# An antibody Fv against a bacterial carboxypeptidase family protein

A loop glutamine, offering both its backbone and its side chain to the binder, is the most distinctive residue of this site on a bacterial carboxypeptidase family protein. The target sequence may represent a single domain of that protein.

Target: MKMKLVDSNSKKPLANTRMQLQIKGKNSGFLTLTTDPKGEFTLDDKYKNQQMTASVNGMQSQWTTISENATIQIASRQSVMEKMK

Starting Fv: VH: EVQLQESGPSLVKPSQTLSLTCSVTGDLIKYYIWSWIRKFPGNKLEYMGYIDTSGDTYYHPSLKSRISITRDTSKNQYYLQLNSVTTEDTATYYCARYGLDYWGQGTSVTVSS VL: DIVLTQSPATLSVTPGDSVSLSCRASQSIDDVLHWYQQKSHESPRLLIKYASTLFSGIPSRFSGSGSGTDFTLSINSVETEDFGMYFCQQNKGGLMTFGGGTKLEIK

Computed backbone of the complex, before any changes:
């Protein structure tokens, strides 16, 4: 299954980004992945319909259902700092 | 710049609860995963656990029965409670961001009668 | 539990020497191995992420290598400020573990 990591504010893909996924459910665990130049990554079909959350440099996404073309949204530190102003 | 600062008592009696606060500036804690780590005499480091952005926790199995990590996003603080302490809990306690790229200065805690 | 074993426990060197510190994992952790320096009375300082990626602001004399179970931190031409403790740390799972450390001391 192919999925995408994007900035939650700008909606831009997060390309070439190292992330940790936590997956819960039947096939639970942690994975470390790097997104491609399009901000995309793949998971084995055995994870389909389970829940995942991504973390990047300690920042964490909301829990997301694993499915074909699913999108994980994660805030960037830059966009968080802009909101703090 | 992210800054973390531990605060709390430096001396705790056996059987009491150790309570520490981590105050965070430069980031909003609601967006990150936050950790507690301790260093024993003899330079052994132990990862104690974390609290995530949903308020869910993950604890070292040896501490699971007596550790609690909580947070208050309105104060931008997160907390450690360690129940039923013994002299074996004497250590320097650190708060840190999950990736362990930012650490507090550490606070020395002695458990003694 | 993933156990990290660091060797040697102590390494005595003269400034200008080049050294290598070993970290071995009890099972494969891919490249999810990080290196820290801790000097007396200081907090740990991140040196290397993901086995080989130099953290921002760290001098280029530090380098890391390895994957799977065997990892090395190398210091090319040790400087006087490099003496202290060095820890490896893994984060393949949700709970991190640390190695026992290597003390780098002046001969």
């Amino acid at each position: 299954m192919k999925m995408k990591l994007v900035d939650s504010n700008s909606k831009k893909p997060l390309a070439n980004t190292r992330m940790q996924l936590q997956i819960k459910g039947k096939n639970s665990g942690f994975l470390t992945l790097t997104t491609d130049p399009k901000g995309e990554f793949t998971l084995d079909d055995k994870y389909k319909n389970q829940q995942m959350t991504a973390s990047v440099n300690g920042m964490q996404s909301q829990w997301t259902t694993i499915s074909e073309n699913a999108t994980i949204q994660i805030a960037s530190r830059q966009s968080v700092m802009e909101k703090m102003k | 710049e992210v800054q973390l600062q531990e605060s709390g008592p430096s001396l705790v009696k056996p059987s009491q609860t150790l309570s520490l606060t981590c105050s965070v500036t430069g980031d909003l804690i609601k967006y990150y995963i936050w950790s507690w780590i301790r260093k024993f005499p003899g330079n052994k480091l132990e990862y104690m656990g974390y609290i995530d952005t949903s308020g869910d926790t993950y604890y070292h199995p040896s501490l699971k029965s007596r550790i609690s990590i909580t947070r208050d996003t309105s104060k931008n603080q997160y907390y450690l409670q360690l129940n039923s302490v013994t002299t074996e809990d004497t250590a320097t306690y650190y708060c840190a961001r999950y990736g362990l790229d930012y650490w507090g200065q550490g606070t020395s805690v002695t458990v003694s009668s | 539990d993933i156990v990290l074993t660091q060797s040697p426990a102590t390494l005595s060197v003269t400034p200008g020497d080049s050294v290598s510190l070993s970290c071995r994992a009890s099972q494969s952790i891919d490249d999810v191995l990080h290196w820290y320096q801790q000097k007396s009375h200081e907090s740990p300082r991140l040196l290397i992420k993901y086995a080989s990626t130099l953290f921002s602001g760290i001098p280029s004399r530090f380098s890391g290598s390895g994957s799977g179970t065997d990892f090395t931190l190398s210091i090319n031409s040790v400087e006087t400020e490099d003496f202290g403790m060095y820890f490896c740390q893994q984060n393949k799972g949700g709970l991190m573990t640390f190695g026992g450390g290597t003390k780098l001391e002046i001969k």

Every structure and effect described here comes from a computer model of the interface, not from measurement. Binder residues are labelled HC (heavy chain) or LC (light chain) and numbered sequentially along each chain, while unlabelled residues belong to the target.

That glutamine is Gln60. At the start, HC Tyr31 and HC Ile33 form backbone hydrogen bonds with Gln60 and Gly58, respectively. In the target's helical region, Arg77 forms a salt bridge with HC Asp27, and Val80 meets HC Tyr31. On the strands, Arg18 pairs with LC Asp31, Gln20 bonds to HC Tyr98 and LC Asn91, and Phe30 lies against HC Tyr58. Each candidate is made from the running best, initially this Fv, and compared with it.

## The Gln60 loop and the strand face

With HC I33L/R97N, predicted affinity decreases. In CDR-H1, HC Leu33 keeps the backbone bond to Gly58 and the contact with Gln60, while in CDR-H3, HC Asn97 gives up the arginine's faint contact with Asn57. New contacts elsewhere, including HC Tyr32 against Arg77, do not compensate. Neither edit can be blamed alone, and both are dropped.

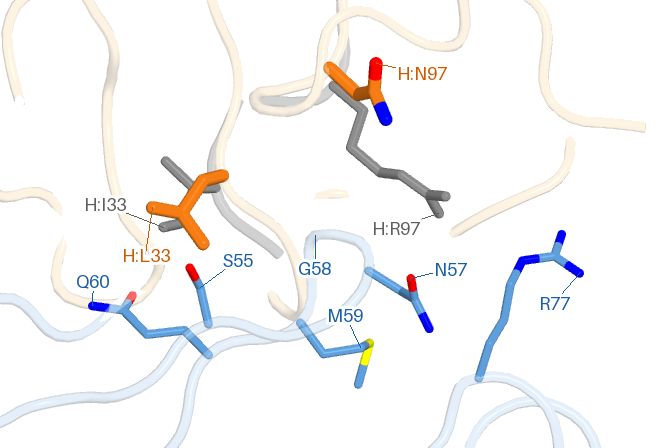
HC I33L/R97N near Asn57, Gly58, Met59 and Gln60, with old side chains in gray, new ones in orange and target residues in blue. Throughout, dashed lines are the polar contacts of just the one model drawn; some don't hold up in repeat predictions, and the text doesn't count them.

HC Y50F, in CDR-H2, ranks about level with the running best. The tyrosine grazes Gln22 and Phe30, whereas phenylalanine rests properly against Phe30. HC Tyr31 meanwhile loses Met59, which may offset the closer aromatic contact. The edit is not kept.

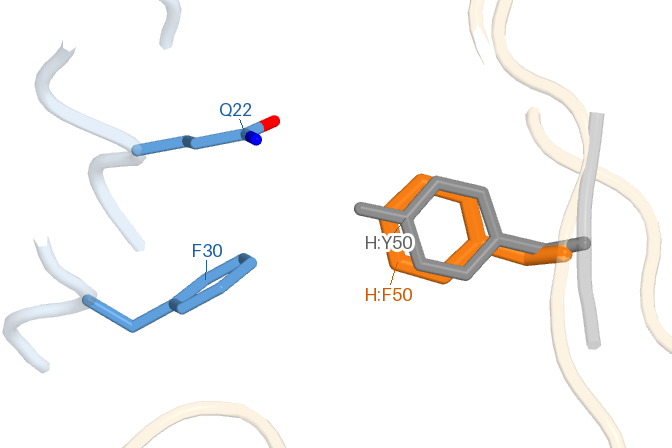
HC Y50F beside Gln22 and Phe30.

The LC V32G candidate is expected to be a weaker binder. The CDR-L1 valine sits against Thr32, which glycine has no side chain to reach, and HC Tyr98 also stops leaning on Gln20. The lost packing probably outweighs a new salt bridge between HC Asp56 and Lys24, and the valine stays.

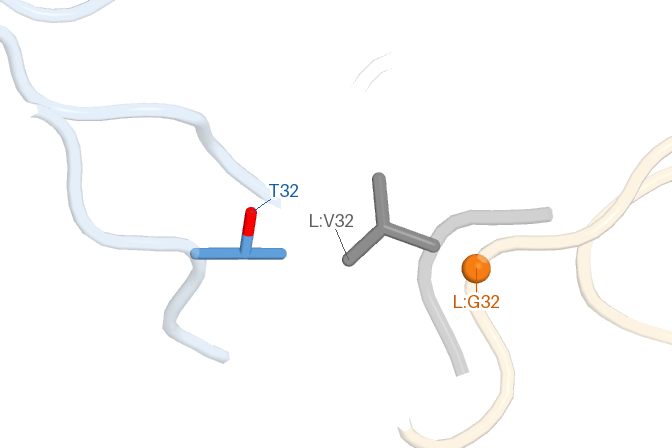
LC V32G opposite Thr32.

LC N91E/G94D, in CDR-L3, brings a large predicted loss. LC Glu91 retains the backbone hydrogen bond to Gln20, and LC Asp94 makes fuller contact with Phe30 than glycine does, so the contacts do not explain the result. One possibility is the cost of stripping water from carboxylates that gain no charged partner. The pair is discarded.

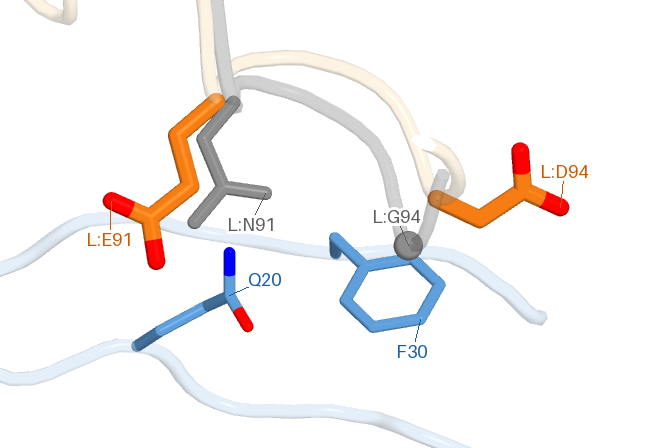
LC N91E/G94D with Gln20 and Phe30.

HC S54P leaves predicted affinity essentially unchanged. Serine and proline both only skim Gln60 and Trp63 from CDR-H2. The loop appears to tolerate proline's restricted backbone, although HC Tyr98 loses its packing against Gln20. The running best keeps serine.

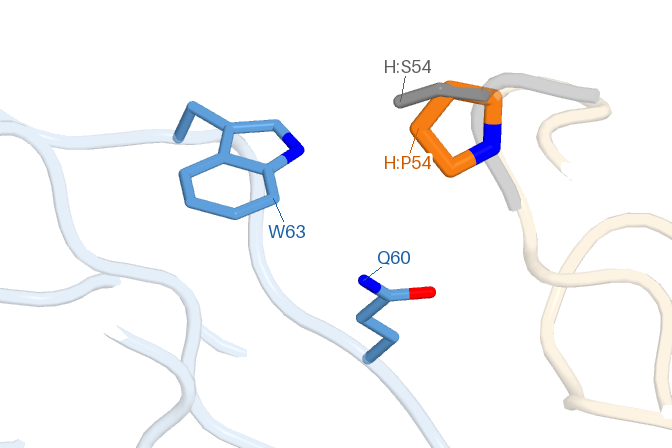
HC S54P near Gln60 and Trp63.

HC S54V ranks alongside the running best. Valine brushes Trp63 and lacks serine's marginal contact with Gln60. A small hydrophobic group here seems to find little surface to bury, and it is not adopted.

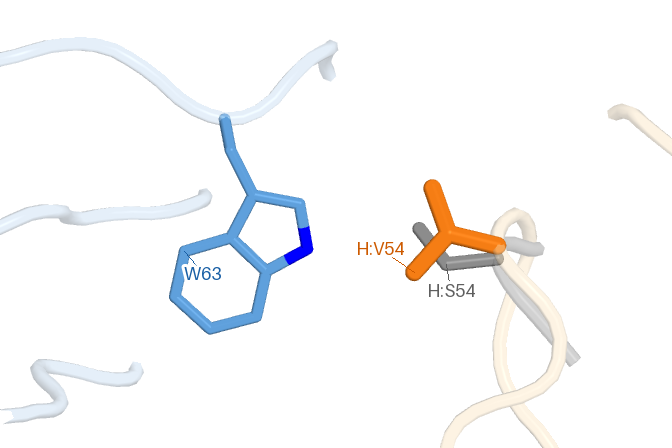
HC S54V next to Trp63.

For LC N91Y, there is neither a predicted gain nor a loss. The backbone bond to Gln20 survives, the ring adds packing against that glutamine, and HC Asp56 pairs with Lys24. Added contacts thus need not improve a prediction, and the starting Fv remains the running best.

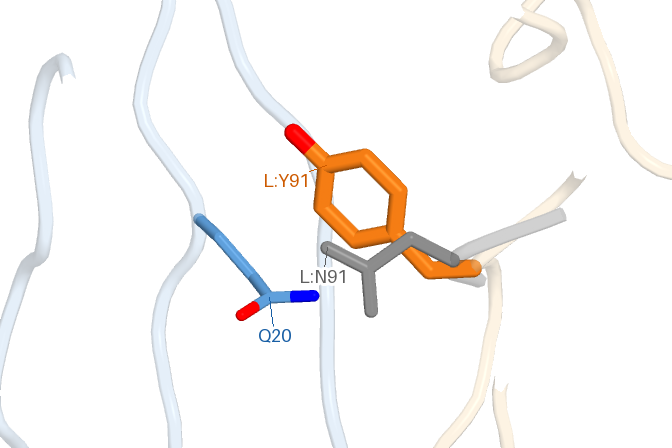
LC N91Y beside Gln20.

## The helical region and heavy-chain loops

HC Y31F/Y50L ranks far lower. HC Phe31 preserves the tyrosine's contacts with Met59 and Val80 and its backbone bond to Gln60. HC Leu50 loses the slight contacts with Gln22 and Phe30, while HC Tyr58 gains a hydrogen bond to Gln22. These modest shifts hardly account for the drop. The missing hydroxyl at HC 31, the missing ring at HC 50, or both could matter, and neither edit is kept.

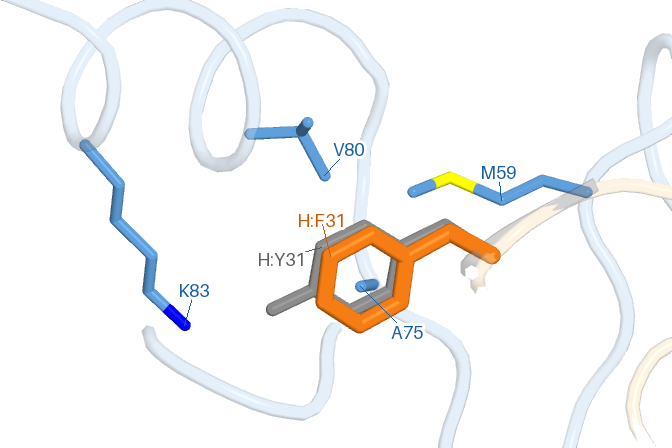
HC Y31F among Met59, Ala75, Val80 and Lys83.

Predicted affinity holds steady with HC L28S. Neither leucine nor serine makes a lasting target contact from this CDR-H1 position in this comparison, which plausibly explains the indifference. The leucine remains.

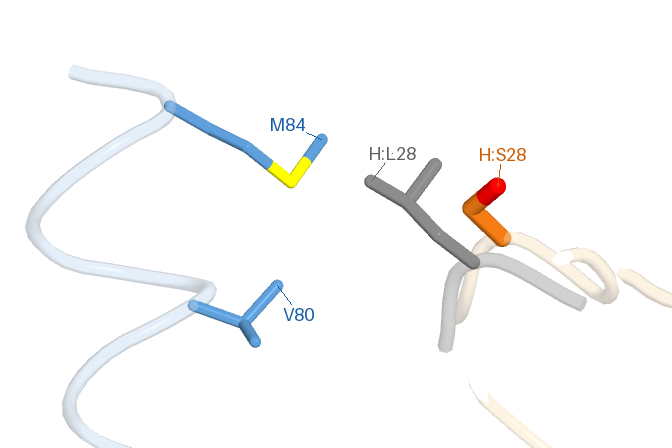
HC L28S shown with Val80 and Met84.

With HC G26K/T53A, predicted affinity increases. Where glycine only grazes Arg77, HC Lys26 makes a backbone hydrogen bond to it. HC Ala53 gives up threonine's side-chain hydrogen bond to Gln60 but keeps the backbone bond and the packing, and neighbouring HC Ser54 gains a hydrogen bond to Trp63. The smaller residue may let CDR-H2 settle more comfortably, or the Arg77 bond may help, but the effects are not separated. This candidate becomes the running best.

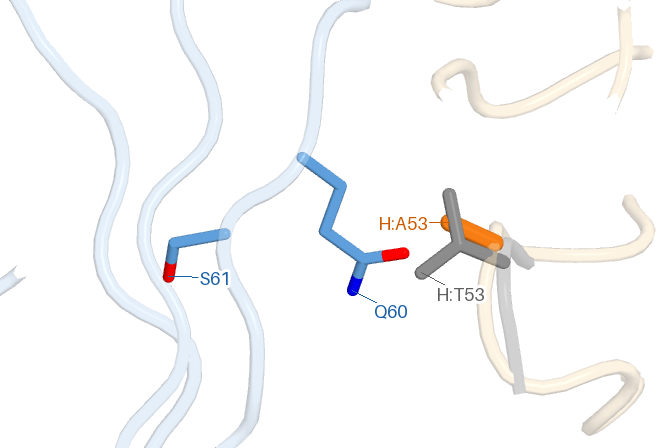
HC T53A beside Gln60 and Ser61.

## Heavy- and light-chain contacts from Asn57 to Phe30

HC R97S/LC G93H is expected to be a much weaker binder. HC Arg97 lies lightly against Asn57 and Gly58, and LC Gly93 against Phe30, but neither replacement holds a target contact. The framework residue LC Lys49 also loses its hydrogen bond to Asn57. The arginine may support the surrounding loops, or the glycine may permit a turn that histidine disfavors. Both edits are dropped.

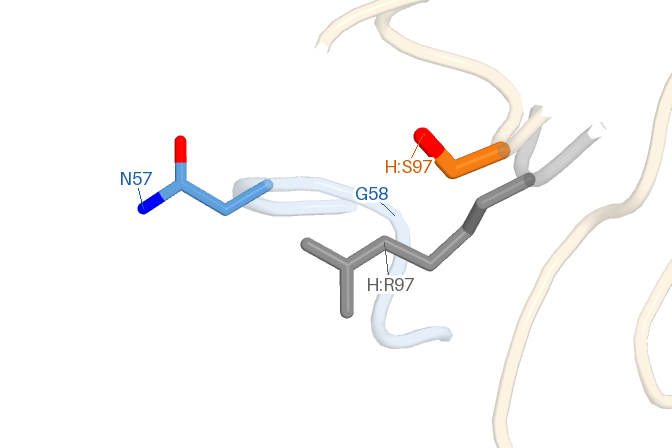
HC R97S near Asn57 and Gly58.

HC Y31R/LC Y50G produces a large predicted loss. HC Arg31 keeps Met59 and the backbone bond to Gln60 but leaves Val80, as does HC Leu28, which reaches that valine in the running best. In CDR-L2, glycine reduces the tyrosine's packing against Arg18 to a trace. Removing aromatic surface from separate patches is the likely cost, and both tyrosines stay.

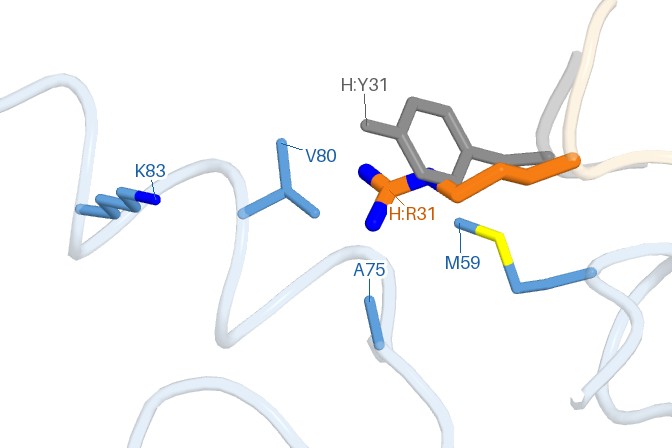
HC Y31R with Met59, Ala75, Val80 and Lys83.

LC G94R gives a predicted gain. Arginine lies against Phe30, which glycine scarcely reaches, and LC Asn91 adds a side-chain hydrogen bond to Gln20. A long side chain probably covers the aromatic ring well. Aspartate also reaches Phe30 in the earlier LC N91E/G94D candidate, where its short, acidic side chain or the accompanying edit may have erased any benefit. LC G94R joins HC G26K/T53A in the running best.

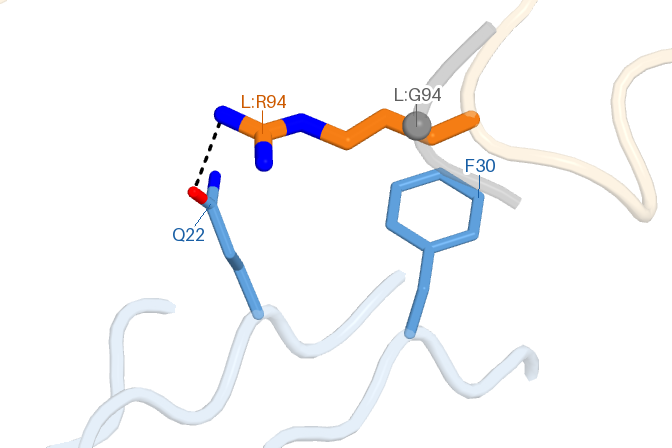
LC G94R beside Gln22 and Phe30.

HC K26Y/LC K92F makes no clear difference to predicted affinity. HC Tyr26 forms the same backbone bond to Arg77 as lysine, suggesting that this contact does not need a charged side chain. LC Phe92 stays at the fringe of Phe30, like the lysine it replaces. Neither edit is carried forward.

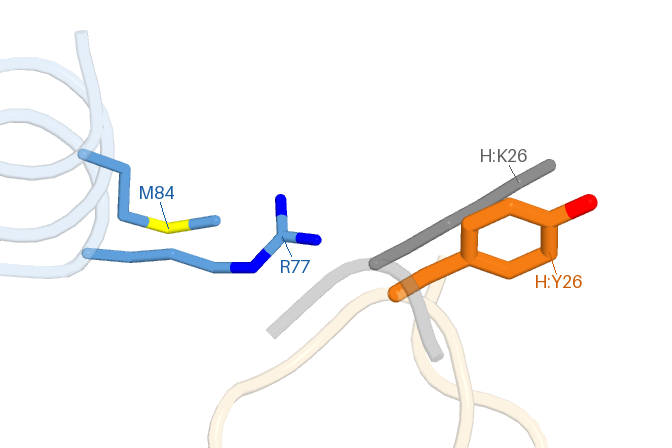
HC K26Y near Arg77 and Met84.

The HC Y31R/LC N91Q candidate ranks lower. HC Arg31 holds the backbone bond to Gln60 but loses both Met59 and Val80. LC Gln91 likewise keeps its backbone bond to Gln20 and loses the side-chain one. Arginine seems a poor match for the nonpolar patch, although it is never tested alone. The running best is unchanged.

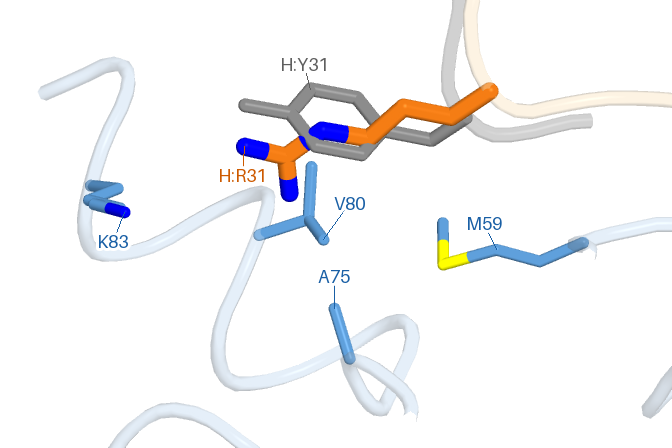
HC Y31R shown among Met59, Ala75, Val80 and Lys83.

LC R94L is expected to bind about as well as the running best. Leucine covers Phe30 as arginine does, which suggests that bulk matters more here than positive charge. Elsewhere, HC Tyr31 gains a hydrogen bond to Lys83 and HC Tyr98 loses its own to Gln20. The arginine is retained.

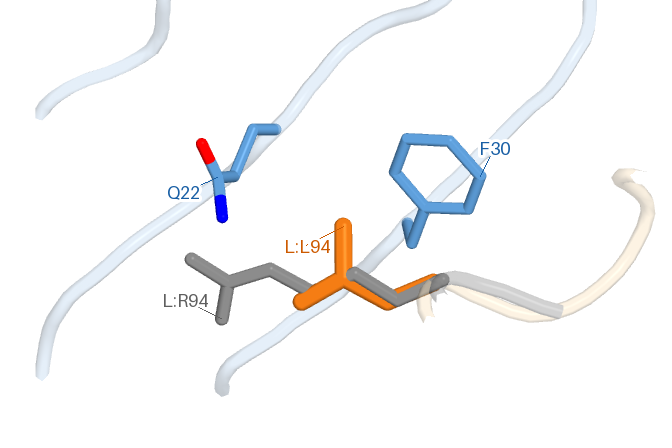
LC R94L next to Gln22 and Phe30.

With HC Y50R/LC K49R, the ranking hardly moves. HC Arg50 trades a glancing contact with Gln22 for one with Phe30. LC Arg49 stays near Asn57 without lysine's hydrogen bond, and LC Asn91 loses its side-chain bond to Gln20. Those bonds appear dispensable, unless the edits offset each other. The pair is not adopted.

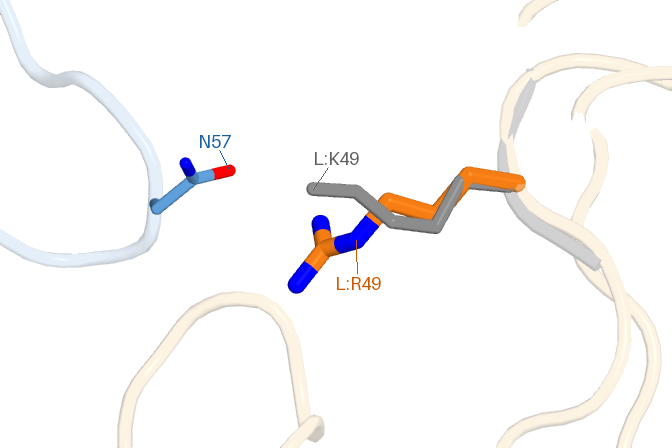
LC K49R beside Asn57.

## The whole interface

The overall best design carries HC G26K/T53A/LC G94R. It ranks far higher than the starting Fv, and its interface is predicted with confidence.

Final Fv: VH: EVQLQESGPSLVKPSQTLSLTCSVTKDLIKYYIWSWIRKFPGNKLEYMGYIDASGDTYYHPSLKSRISITRDTSKNQYYLQLNSVTTEDTATYYCARYGLDYWGQGTSVTVSS VL: DIVLTQSPATLSVTPGDSVSLSCRASQSIDDVLHWYQQKSHESPRLLIKYASTLFSGIPSRFSGSGSGTDFTLSINSVETEDFGMYFCQQNKGRLMTFGGGTKLEIK

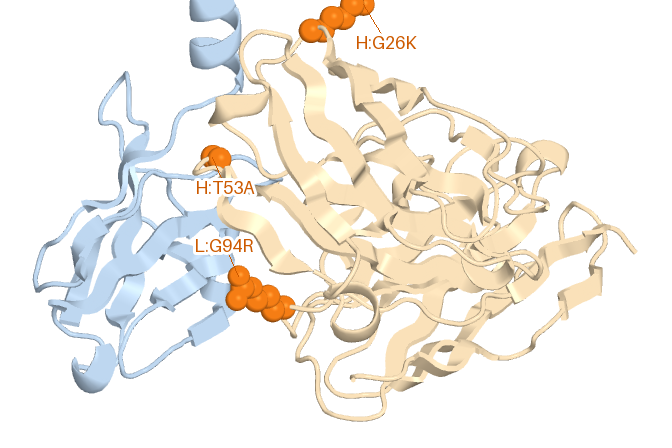
The final complex, with the target in pale blue, the binder in pale orange and the side chains that differ from the start as orange spheres.

The predictions favor a binder that holds the Gly58 to Gln60 loop through backbone hydrogen bonds from HC 31, HC 33 and HC 53, with alanine sufficient at the last. Toward the helical region, they favor tyrosine at HC 31 over Met59 and Val80, and a backbone bond to Arg77 from HC 26, where lysine and tyrosine both serve. On the strands, they favor valine at LC 32 against Thr32 and a sizeable side chain, arginine or leucine, at LC 94 against Phe30. The final model also retains the salt bridges from HC Asp27 to Arg77 and LC Asp31 to Arg18, and the bond from HC Tyr98 to Gln20, though no candidate edits those residues.

The clearest thing to avoid is glycine at LC 32. On the less certain evidence of paired edits, the predictions also disfavor adding acidic residues to CDR-L3 and replacing HC Tyr31, LC Tyr50 or HC Arg97, which bonds to the Asn57 backbone in the final model.